# Fitting a nanobody to RuvA

A lone arginine stands out among the leucines and phenylalanines of a largely helical site on *Chlamydia trachomatis* serovar L2 RuvA, a subunit of the Holliday junction branch migration complex. All structures and outcomes here are computed, not measured.

Target: MYEYIKGTLTHIDGSYVVIESFGIGYAIMLSERFLVDLRAFMHQEVLIYVHSVIRETEHVLYGFSSRAERECFRLLISFSGIGPKTGLSILNMFPLQELCSIARLENVKAIASVPGIGKKTAEKLMVDLKQKLPTLMPLYLEEPVVPSSTANSSFKEGIGALMNLGFSRLAADRMMTEAVKELSEEASVAELLPIALRKS

Starting nanobody: QVQLQESGGGLVQPGGSLRLSCAASGFTIRRNEMYWVRQAPEKGLEWVSTISANGSKTYYKDSVKGRFTVSRDNAKNTLYLQMNSLKPEDAAQYYCATLSSYRPGKIYRGQGTQVTVSS

The two are predicted to dock like this:
């Protein structure tokens, strides 16, 4: 079972992308909104969180920009009458925060507007969304980059990012060293960079 | 193409105000923490402000705290910096920046907008 796939974006189709990792091209089904976001990163390294659906005649990877989105997708498809295609349609139409607002306000009409969802299904889904979706809210605020294989990898990436922003190598090294001391060597670039910037 | 474009700089007298904008294209900023940094002539680059992805948390360099306000409009894909009570030491090239959500370690920065403070 794959948690994520990190590799080079080599192909974009109308419903999927191909990520090449270690000589293997993985076809990953995405929402239309996520496909649009990825077009700017053709031939660049990307990381996509995945959910596998295995059937006797199919093995399909569904891809997400975050663990929070993937867990929301897993919640959505756990409901009777909601399959992976419909789950992607919901996430294509509604970002997680908007979906939370829809659930809080009991806007059944908004859910029923999703292709593949009728009024009765939307009413049933609303009951469960209102109760269960808030439990995913902490995951919204956490965009964990997959832990790099070493702390040196995150440190090196942070130095590169700061230099690319315009800091000298000496300044970037000091800023990242101080950030690691404040957090830890296991912190991601995304966690380290805001701290490092304040040490400028 | 992924781009950040700053605007709103100019010449202002001490004590004056300016509002900078940073328009993003080729990606949406709603999942990104956004930064303002600046560089004065003969000085290093320095951090000015940070705003969280949903806008709920803001952070400021001590020397601008209380005078500058960072904000964002995710629907317009735009970041703002309201600068009040401007001082000569605030004169600099101002850049917006963000860490890529999809490329590990990649940071995007605009070309900047010039703020000049003179009597």
């Amino acid at each position: 079972m794959y948690e994520y796939i990190k590799g080079t974006l080599t192909h974009i189709d109308g419903s999927y992308v191909v990520i090449e990792s270690f000589g293997i091209g993985y076809a990953i089904m995405l929402s239309e909104r996520f496909l649009v976001d990825l077009r700017a990163f053709m031939h660049q390294e990307v990381l996509i969180y995945v959910h596998s659906v295995i059937r006797e005649t199919e093995h399909v990877l569904y891809g997400f920009s975050s663990r929070a989105e993937r867990e929301c997708f897993r919640l959505l498809i756990s409901f009777s009458g909601i399959g992976p295609k419909t789950g992607l349609s919901i996430l294509n139409m509604f970002p997680l925060q908007e979906l939370c607002s829809i659930a809080r306000l009991e806007n059944v009409k908004a859910i029923a507007s999703v292709p593949g969802i009728g009024k009765k299904t939307a009413e049933k889904l609303m009951v469960d969304l209102k109760q269960k979706l808030p439990t995913l809210m902490p995951l919204y605020l956490e965009e964990p980059v997959v832990p790099s294989s070493t702390a040196n990898s995150s440190f090196k990436e942070g130095i590169g990012a700061l230099m690319n922003l315009g800091f000298s190598r000496l300044a970037a090294d000091r800023m990242m060293t101080e950030a690691v001391k404040e957090l830890s060597e296991e912190a991601s670039v995304a966690e380290l960079l805001p701290i490092a910037l304040r040490k400028s | 193409q992924v781009q950040l474009q700053e605007s709103g700089g100019g010449l202002v007298q001490p004590g004056g105000s300016l509002r900078l904008s940073c328009a993003a294209s080729g990606f949406t900023i709603r999942r990104n923490e956004m930064y303002w940094v600046r560089q004065a002539p003969e000085k290093g680059l320095e951090w000015v402000s940070t705003i969280s992805a949903n806008g709920s948390k803001t952070y400021y360099k001590d020397s601008v705290k209380g005078r500058f306000t960072v904000s964002r409009d995710n629907a317009k894909n735009t970041l703002y910096l309201q600068m009040n009570s401007l001082k000569p030491e605030d004169a600099a090239q101002y850049y917006c920046a963000t860490l890529s959500s999809y490329r590990p370690g990649k940071i995007y920065r605009g070309q900047g907008t010039q703020v000049t403070v003179s009597s």

Numbering runs sequentially along each chain, not by an antibody scheme. Target residues are marked as RuvA's; all others are the nanobody's. Each candidate is built from the reference, the best design so far, and its substitutions carry forward only if it does better.

## The binding loops

The starting design has no reliable pose, so its contacts are unknown. Would a candidate with Arg31→Tyr, Ser56→Asp, Leu99→Trp and Tyr102→Ile, spanning all three binding loops (CDRs), be preferred?

Result: No; neither is predicted to bind better. The pose stays uncertain.

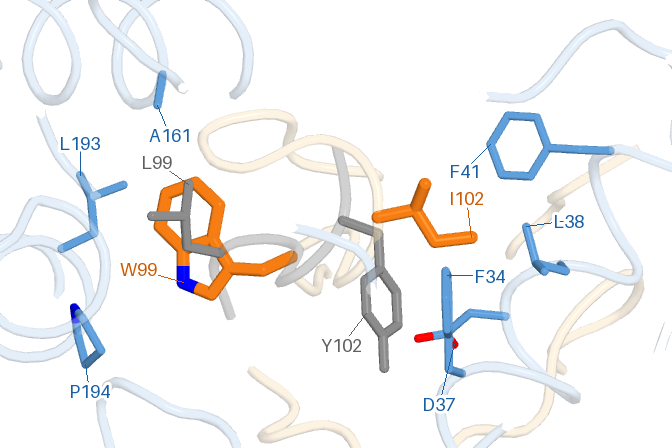
Tyr102→Ile and Leu99→Trp near RuvA's Phe41 and Leu193, with old side chains gray, new ones orange and target residues blue. Throughout, dashed lines are the polar contacts of just the one model drawn; the text follows the consensus of the predictions, so the two can differ.

Do Thr28→Ser and Arg30→Ser in CDR1, with Ser101→Tyr in CDR3, undermine the reference?

Result: Yes, they undermine predicted binding. Neither design docks reliably, so contacts cannot say why.

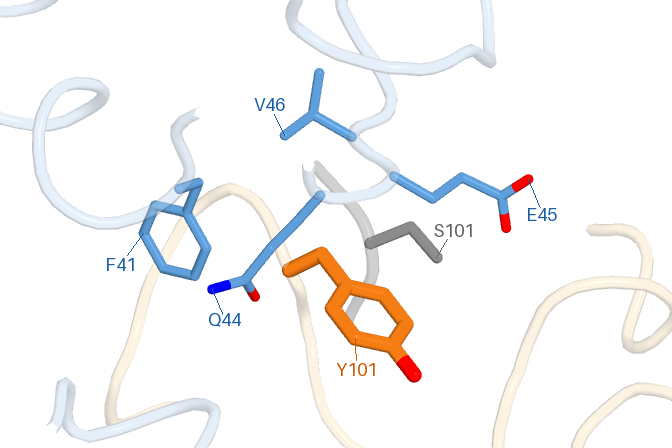
Ser101→Tyr near RuvA's Phe41 and Gln44, with the old binder overlaid on the new pose.

What do Arg31→Tyr and Asn32→Asp in CDR1, with Tyr102→Phe and Lys106→Leu in CDR3, do to binding?

Result: They leave predicted binding about unchanged, and the placement unresolved.

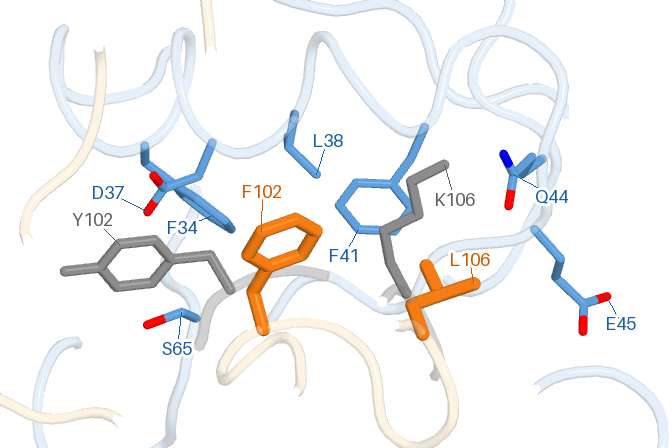
Overlay of Tyr102→Phe and Lys106→Leu near RuvA's Phe34, Phe41 and Glu45.

Is Tyr59→Gln in CDR2 with Pro104→Arg in CDR3 an improvement?

Result: Yes, a predicted improvement, and the new reference. A credible pose appears, with Gln59 hydrogen-bonding to RuvA's Arg198 and Arg104 lying against RuvA's Glu157. Removing proline may free the loop, but neither substitution is tested alone.

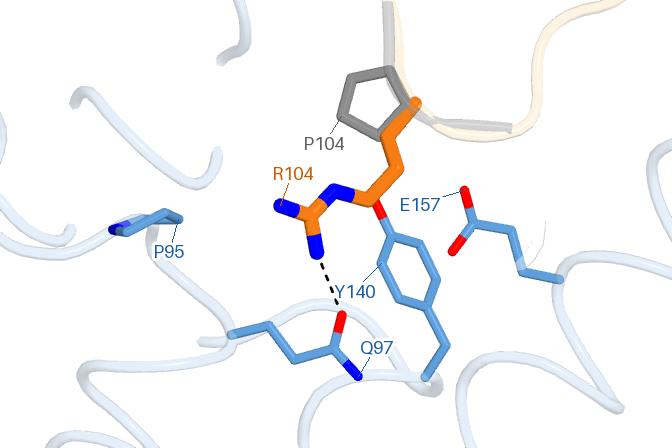
Overlay of Pro104→Arg near RuvA's Tyr140 and Glu157.

## CDR3 and the target's helices

Ser101 and Tyr102 only graze RuvA's Phe41. Would Ser101→Leu with Tyr102→Ile be preferred?

Result: No; modelled binding is similar. The binder shifts, Leu101 meets RuvA's Ala190, and Ile102 finds no lasting partner. Contacts lost by Tyr35, Leu99 and Ile107 may cancel the gain.

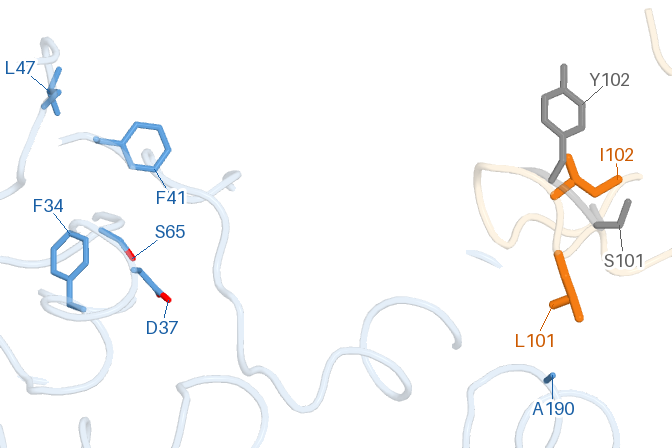
Ser101→Leu and Tyr102→Ile near RuvA's Phe41 and Ala190.

Leu99 rests on RuvA's Val189, Ala190 and Leu193, Ser101 brushes RuvA's Phe41, and Gly105's backbone hydrogen-bonds to RuvA's Glu157. Do Leu99→Trp, Ser101→Leu and Gly105→Ser undermine this arrangement?

Result: No, they are predicted to build on it, and all three carry forward. In a shifted pose, Trp99 covers RuvA's Leu193 and Leu197, Ser105's backbone bonds to RuvA's Asn164, and Leu101 has no stable contact. The broad indole plausibly suits these leucines, although Tyr35, Val37 and Ile107 lose some packing and the credit cannot be divided.

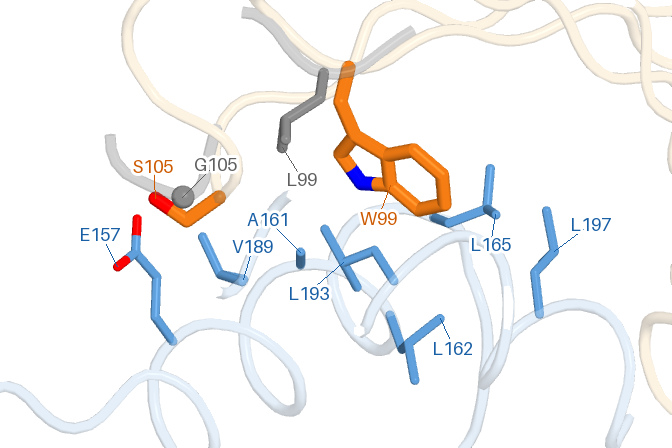
Leu99→Trp and Gly105→Ser near RuvA's Ala161, Leu193 and Leu197.

Gln59 now leans on RuvA's Arg198, and Arg104 on RuvA's Val189 and Ala190. What do Gln59→Tyr and Arg104→Gly do to binding?

Result: They greatly impair predicted binding, and no dependable pose remains. Arg104's packing may help hold this particular version of the loop, but either substitution could be responsible.

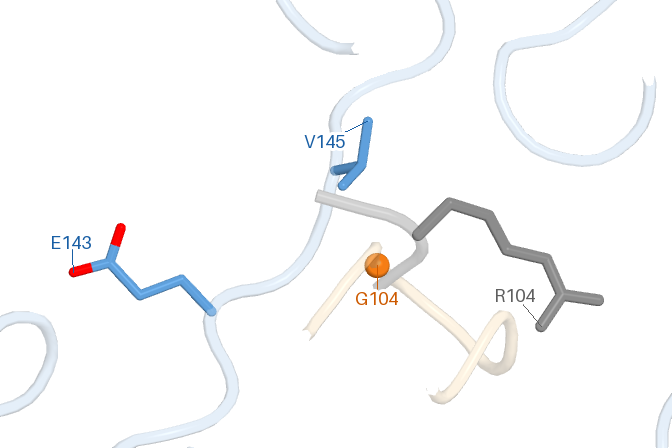
Overlay of Arg104→Gly near RuvA's Glu143 and Val145.

CDR1's Tyr35 touches RuvA's Leu197, Gln59 meets RuvA's Arg198, and Ser105 bonds to RuvA's Asn164. Is Tyr35→Trp with Gln59→Glu and Ser105→Tyr an improvement?

Result: No, it is computed to be on par. Trp35 spans RuvA's Leu165, Leu193 and Leu197, Glu59 forms a salt bridge with RuvA's Arg198, and Tyr105 hydrogen-bonds to RuvA's Glu157. As the binder moves, Trp99 loses its leucine contacts, so one tryptophan may simply stand in for the other.

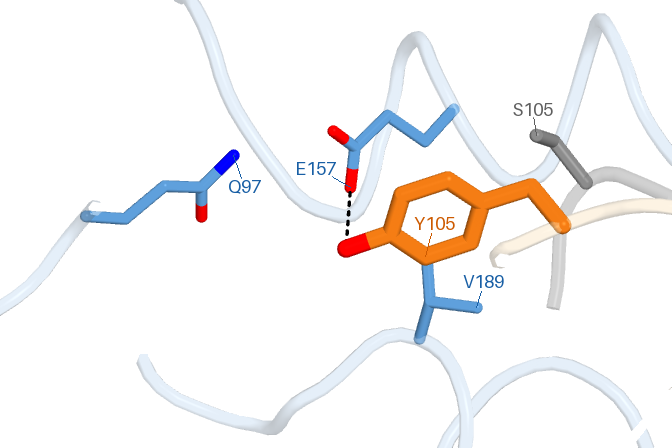
Overlay of Ser105→Tyr near RuvA's Glu157 and Val189.

## Around RuvA's Val189, Leu193 and Leu197

Trp99 covers RuvA's Leu193 and Leu197, and Arg104 meets RuvA's Val189 and Ala190, while Thr28 and Lys106 lack steady partners. Would Thr28→Ser, Trp99→Leu, Arg104→Pro and Lys106→Ile be preferred?

Result: No, the reference is predicted to bind better. After a shift, Leu99 reaches only RuvA's Leu193 and Pro104 meets RuvA's Pro147 and Val189, while Ser105 and Ile107 release RuvA's Asn164. Less leucine coverage and a stiffer loop may outweigh new contacts elsewhere.

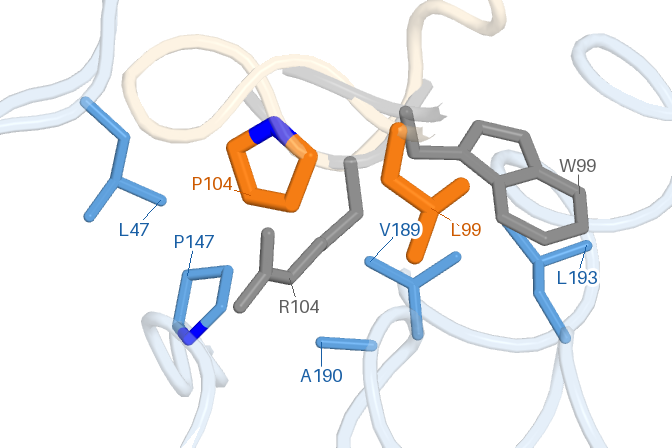
Overlay of Arg104→Pro and Trp99→Leu near RuvA's Pro147, Val189 and Leu193.

Tyr35 and Trp99 share RuvA's Leu197, and Ser105 bonds to RuvA's Asn164. Do Tyr35→Met, Trp99→Arg and Ser105→Leu undermine the reference?

Result: Yes, predicted binding suffers severely, and the pose becomes uncertain. Placing a charge against leucines is probably costly, as may be losing both aromatic side chains.

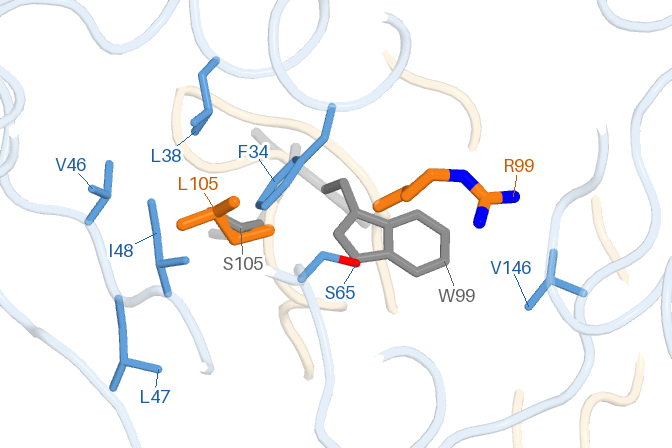
Overlay of Ser105→Leu and Trp99→Arg near RuvA's Phe34, Leu38 and Val46.

Tyr35 and Trp99 sit on the target's leucines, Arg104 on RuvA's Val189 and Ala190, and Ile107 on RuvA's Asn164 and Leu165. What do Tyr35→Val, Trp99→Val, Arg104→Leu and Ile107→Val do to binding?

Result: They sharply impair modelled binding, leaving no trustworthy pose. Valines at 35 and 99 are hydrophobic but likely too short to replace the rings.

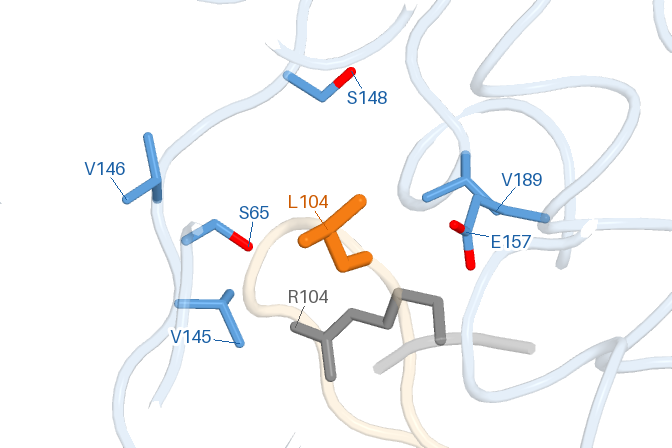
Overlay of Arg104→Leu near RuvA's Val145, Glu157 and Val189.

Tyr102 has no steady partner, while Trp99, Arg104 and Ser105 engage RuvA's Leu193, Val189 and Asn164, respectively. Is the combination of Trp99→Leu, Tyr102→Phe, Arg104→Pro and Ser105→Gly an improvement?

Result: No, it is a predicted step backward. The binder moves, and Phe102 nestles among RuvA's Phe34, Leu38, Phe41 and Val46. However, Leu99 misses RuvA's Leu197, and Pro104 and Gly105 merely skim the surface. The new aromatic packing apparently cannot cover those losses.

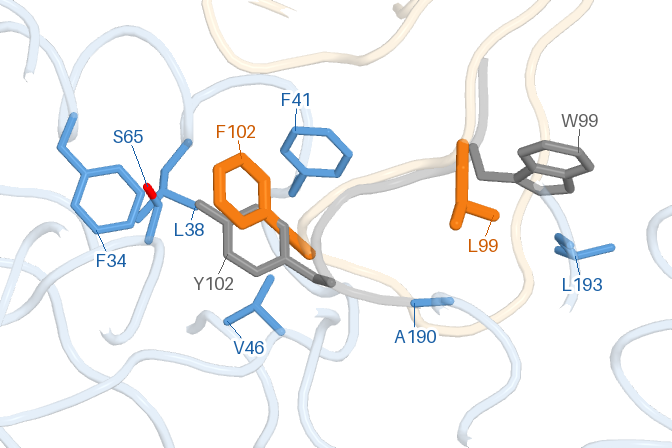
Overlay of Tyr102→Phe and Trp99→Leu near RuvA's Phe34, Phe41 and Leu193.

## Around RuvA's Arg198 and Gln44

Gln59 contacts RuvA's Arg198 and Arg104 contacts RuvA's Val189 and Ala190, whereas Met34 and Tyr102 have no lasting contact. Would Met34→Phe, Gln59→Tyr, Tyr102→Ile and Arg104→Gly be preferred?

Result: No, the reference is expected to bind far better. The candidate has no reliable placement, echoing the earlier Tyr59 and Gly104 pairing, so contacts offer no explanation.

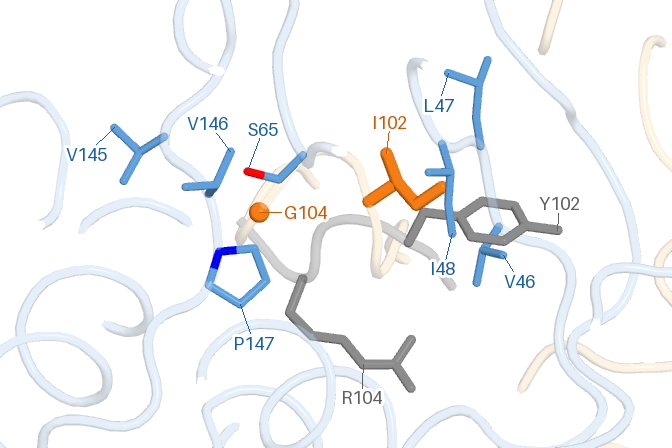
Overlay of Tyr102→Ile and Arg104→Gly near RuvA's Val46, Leu47 and Val145.

Gln59, Trp99 and Arg104 rest on RuvA's helical stretch from Val189 to Arg198. Do Gln59→Glu, Trp99→Leu and Arg104→Tyr undermine that fit?

Result: Yes, they undermine computed binding. Glu59 pairs with RuvA's Arg198 and Tyr104 hydrogen-bonds to RuvA's Glu98. In the altered pose, though, Leu99 misses RuvA's Leu197, and Ser105 and Ile107 leave RuvA's Asn164, losses that seem to matter more.

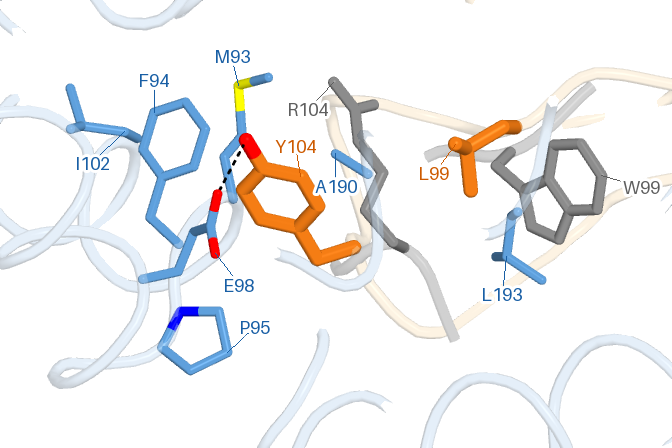
Overlay of Arg104→Tyr and Trp99→Leu near RuvA's Phe94, Glu98 and Leu193.

Neither Arg31 nor Tyr102 touches the target consistently. What do Arg31→Tyr and Tyr102→Ile do to binding?

Result: They leave predicted binding essentially unchanged. With the binder repositioned, Tyr31 hydrogen-bonds to RuvA's His43 and Gln44, Ile102 meets RuvA's Val46 and Leu47, and Trp99 trades RuvA's Leu197 for its Leu162. The contacts do not explain the lack of gain.

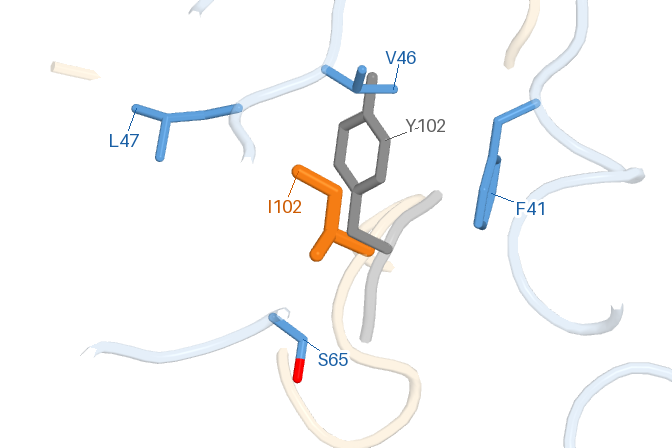
Overlay of Tyr102→Ile near RuvA's Val46 and Leu47.

Asn32 lacks a steady partner, Gln59 meets RuvA's Arg198, Arg104 meets RuvA's Val189 and Ala190, and Ile107 lies on RuvA's Asn164 and Leu165. Is the combination of Asn32→His, Gln59→Tyr, Arg104→Gly and Ile107→Ala an improvement?

Result: Yes, a predicted improvement that becomes the reference. His32 hydrogen-bonds to RuvA's Gln44, Tyr59 lies against RuvA's Arg198, and Gly104 grazes RuvA's Glu157. The pose changes: Ala107 keeps its predecessor's packing and takes over Ser105's backbone bond to RuvA's Asn164, while Trp99 adds a hydrogen bond to the backbone of RuvA's Ala161.

Because Tyr59 with Gly104 fares badly in earlier candidates, His32, Ala107 or both appear to make the difference. Perhaps the smaller alanine lets the loop sit closer.

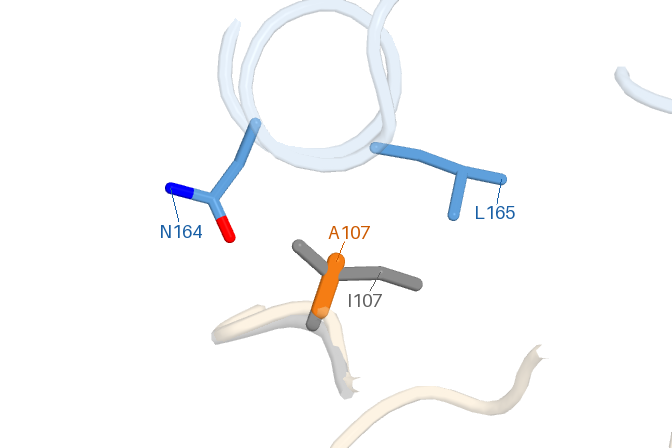
Overlay of Ile107→Ala near RuvA's Asn164 and Leu165.

Phe27 and Arg31 have no stable contacts, Ser100 brushes RuvA's Gln44, and Ser105 rests on RuvA's Ala161. Would Phe27→Leu, Arg31→Trp, Ser100→Leu and Ser105→His be preferred?

Result: No; neither design is predicted to bind better. The binder shifts, bringing Leu27, Trp31 and Leu100 onto RuvA's surface from Val36 to Phe41, while His105 hydrogen-bonds to RuvA's Glu157. Why these contacts bring no benefit is unclear.

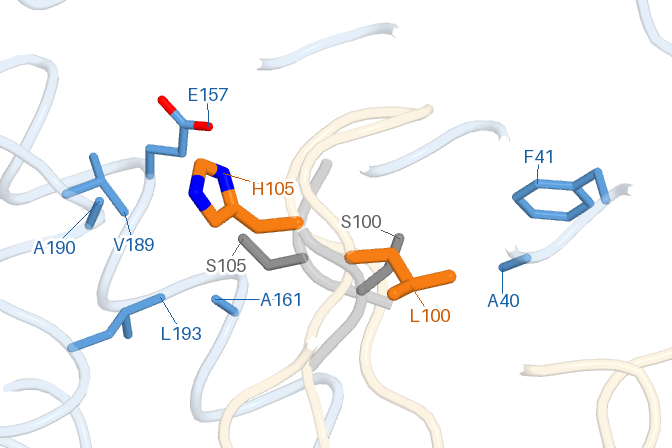
Ser105→His and Ser100→Leu near RuvA's Phe41, Glu157 and Leu193.

## The whole interface

The best design carries Asn32→His, Leu99→Trp, Ser101→Leu, Pro104→Gly, Gly105→Ser and Ile107→Ala relative to the start. It is predicted to bind far better, with moderate confidence in its interface.

Final nanobody: QVQLQESGGGLVQPGGSLRLSCAASGFTIRRHEMYWVRQAPEKGLEWVSTISANGSKTYYKDSVKGRFTVSRDNAKNTLYLQMNSLKPEDAAQYYCATWSLYRGSKAYRGQGTQVTVSS

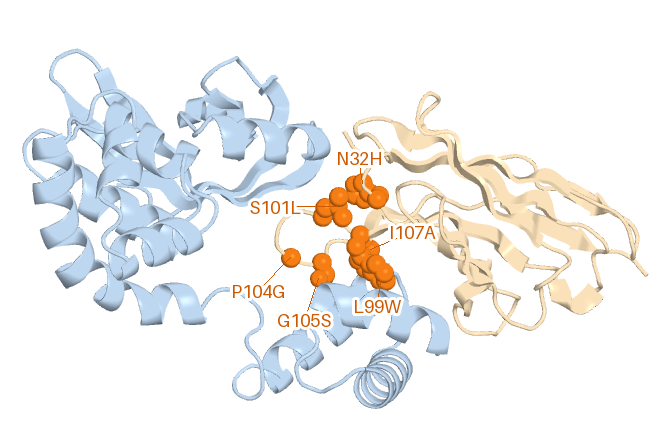
The final complex, with RuvA pale blue, the nanobody pale orange and side chains that differ from the start as orange spheres.

The predictions favor a large aromatic side chain on the target's leucine patch. Trp99 covers RuvA's Ala161, Leu162, Leu165, Leu193 and Leu197, supported by Tyr35 and framework residues Leu45 and Trp47. On a second hydrophobic patch, Leu101 and Tyr102 meet RuvA's Phe41.

Around these patches, the favored combination has a small Ala107 whose backbone bonds to RuvA's Asn164, a polar His32 for RuvA's Gln44, and Tyr59 against RuvA's Arg198. Neither candidate with a salt bridge to that arginine comes out ahead.

The predictions disfavor every candidate that replaces Trp99 with leucine, valine or arginine, or restores Pro104, although each carries other substitutions too. They also disfavor Tyr59 with Gly104 in the candidates lacking His32 and Ala107. Extra peripheral contacts bring no reliable predicted gain, particularly when coverage of the leucines or contact with RuvA's Asn164 is given up.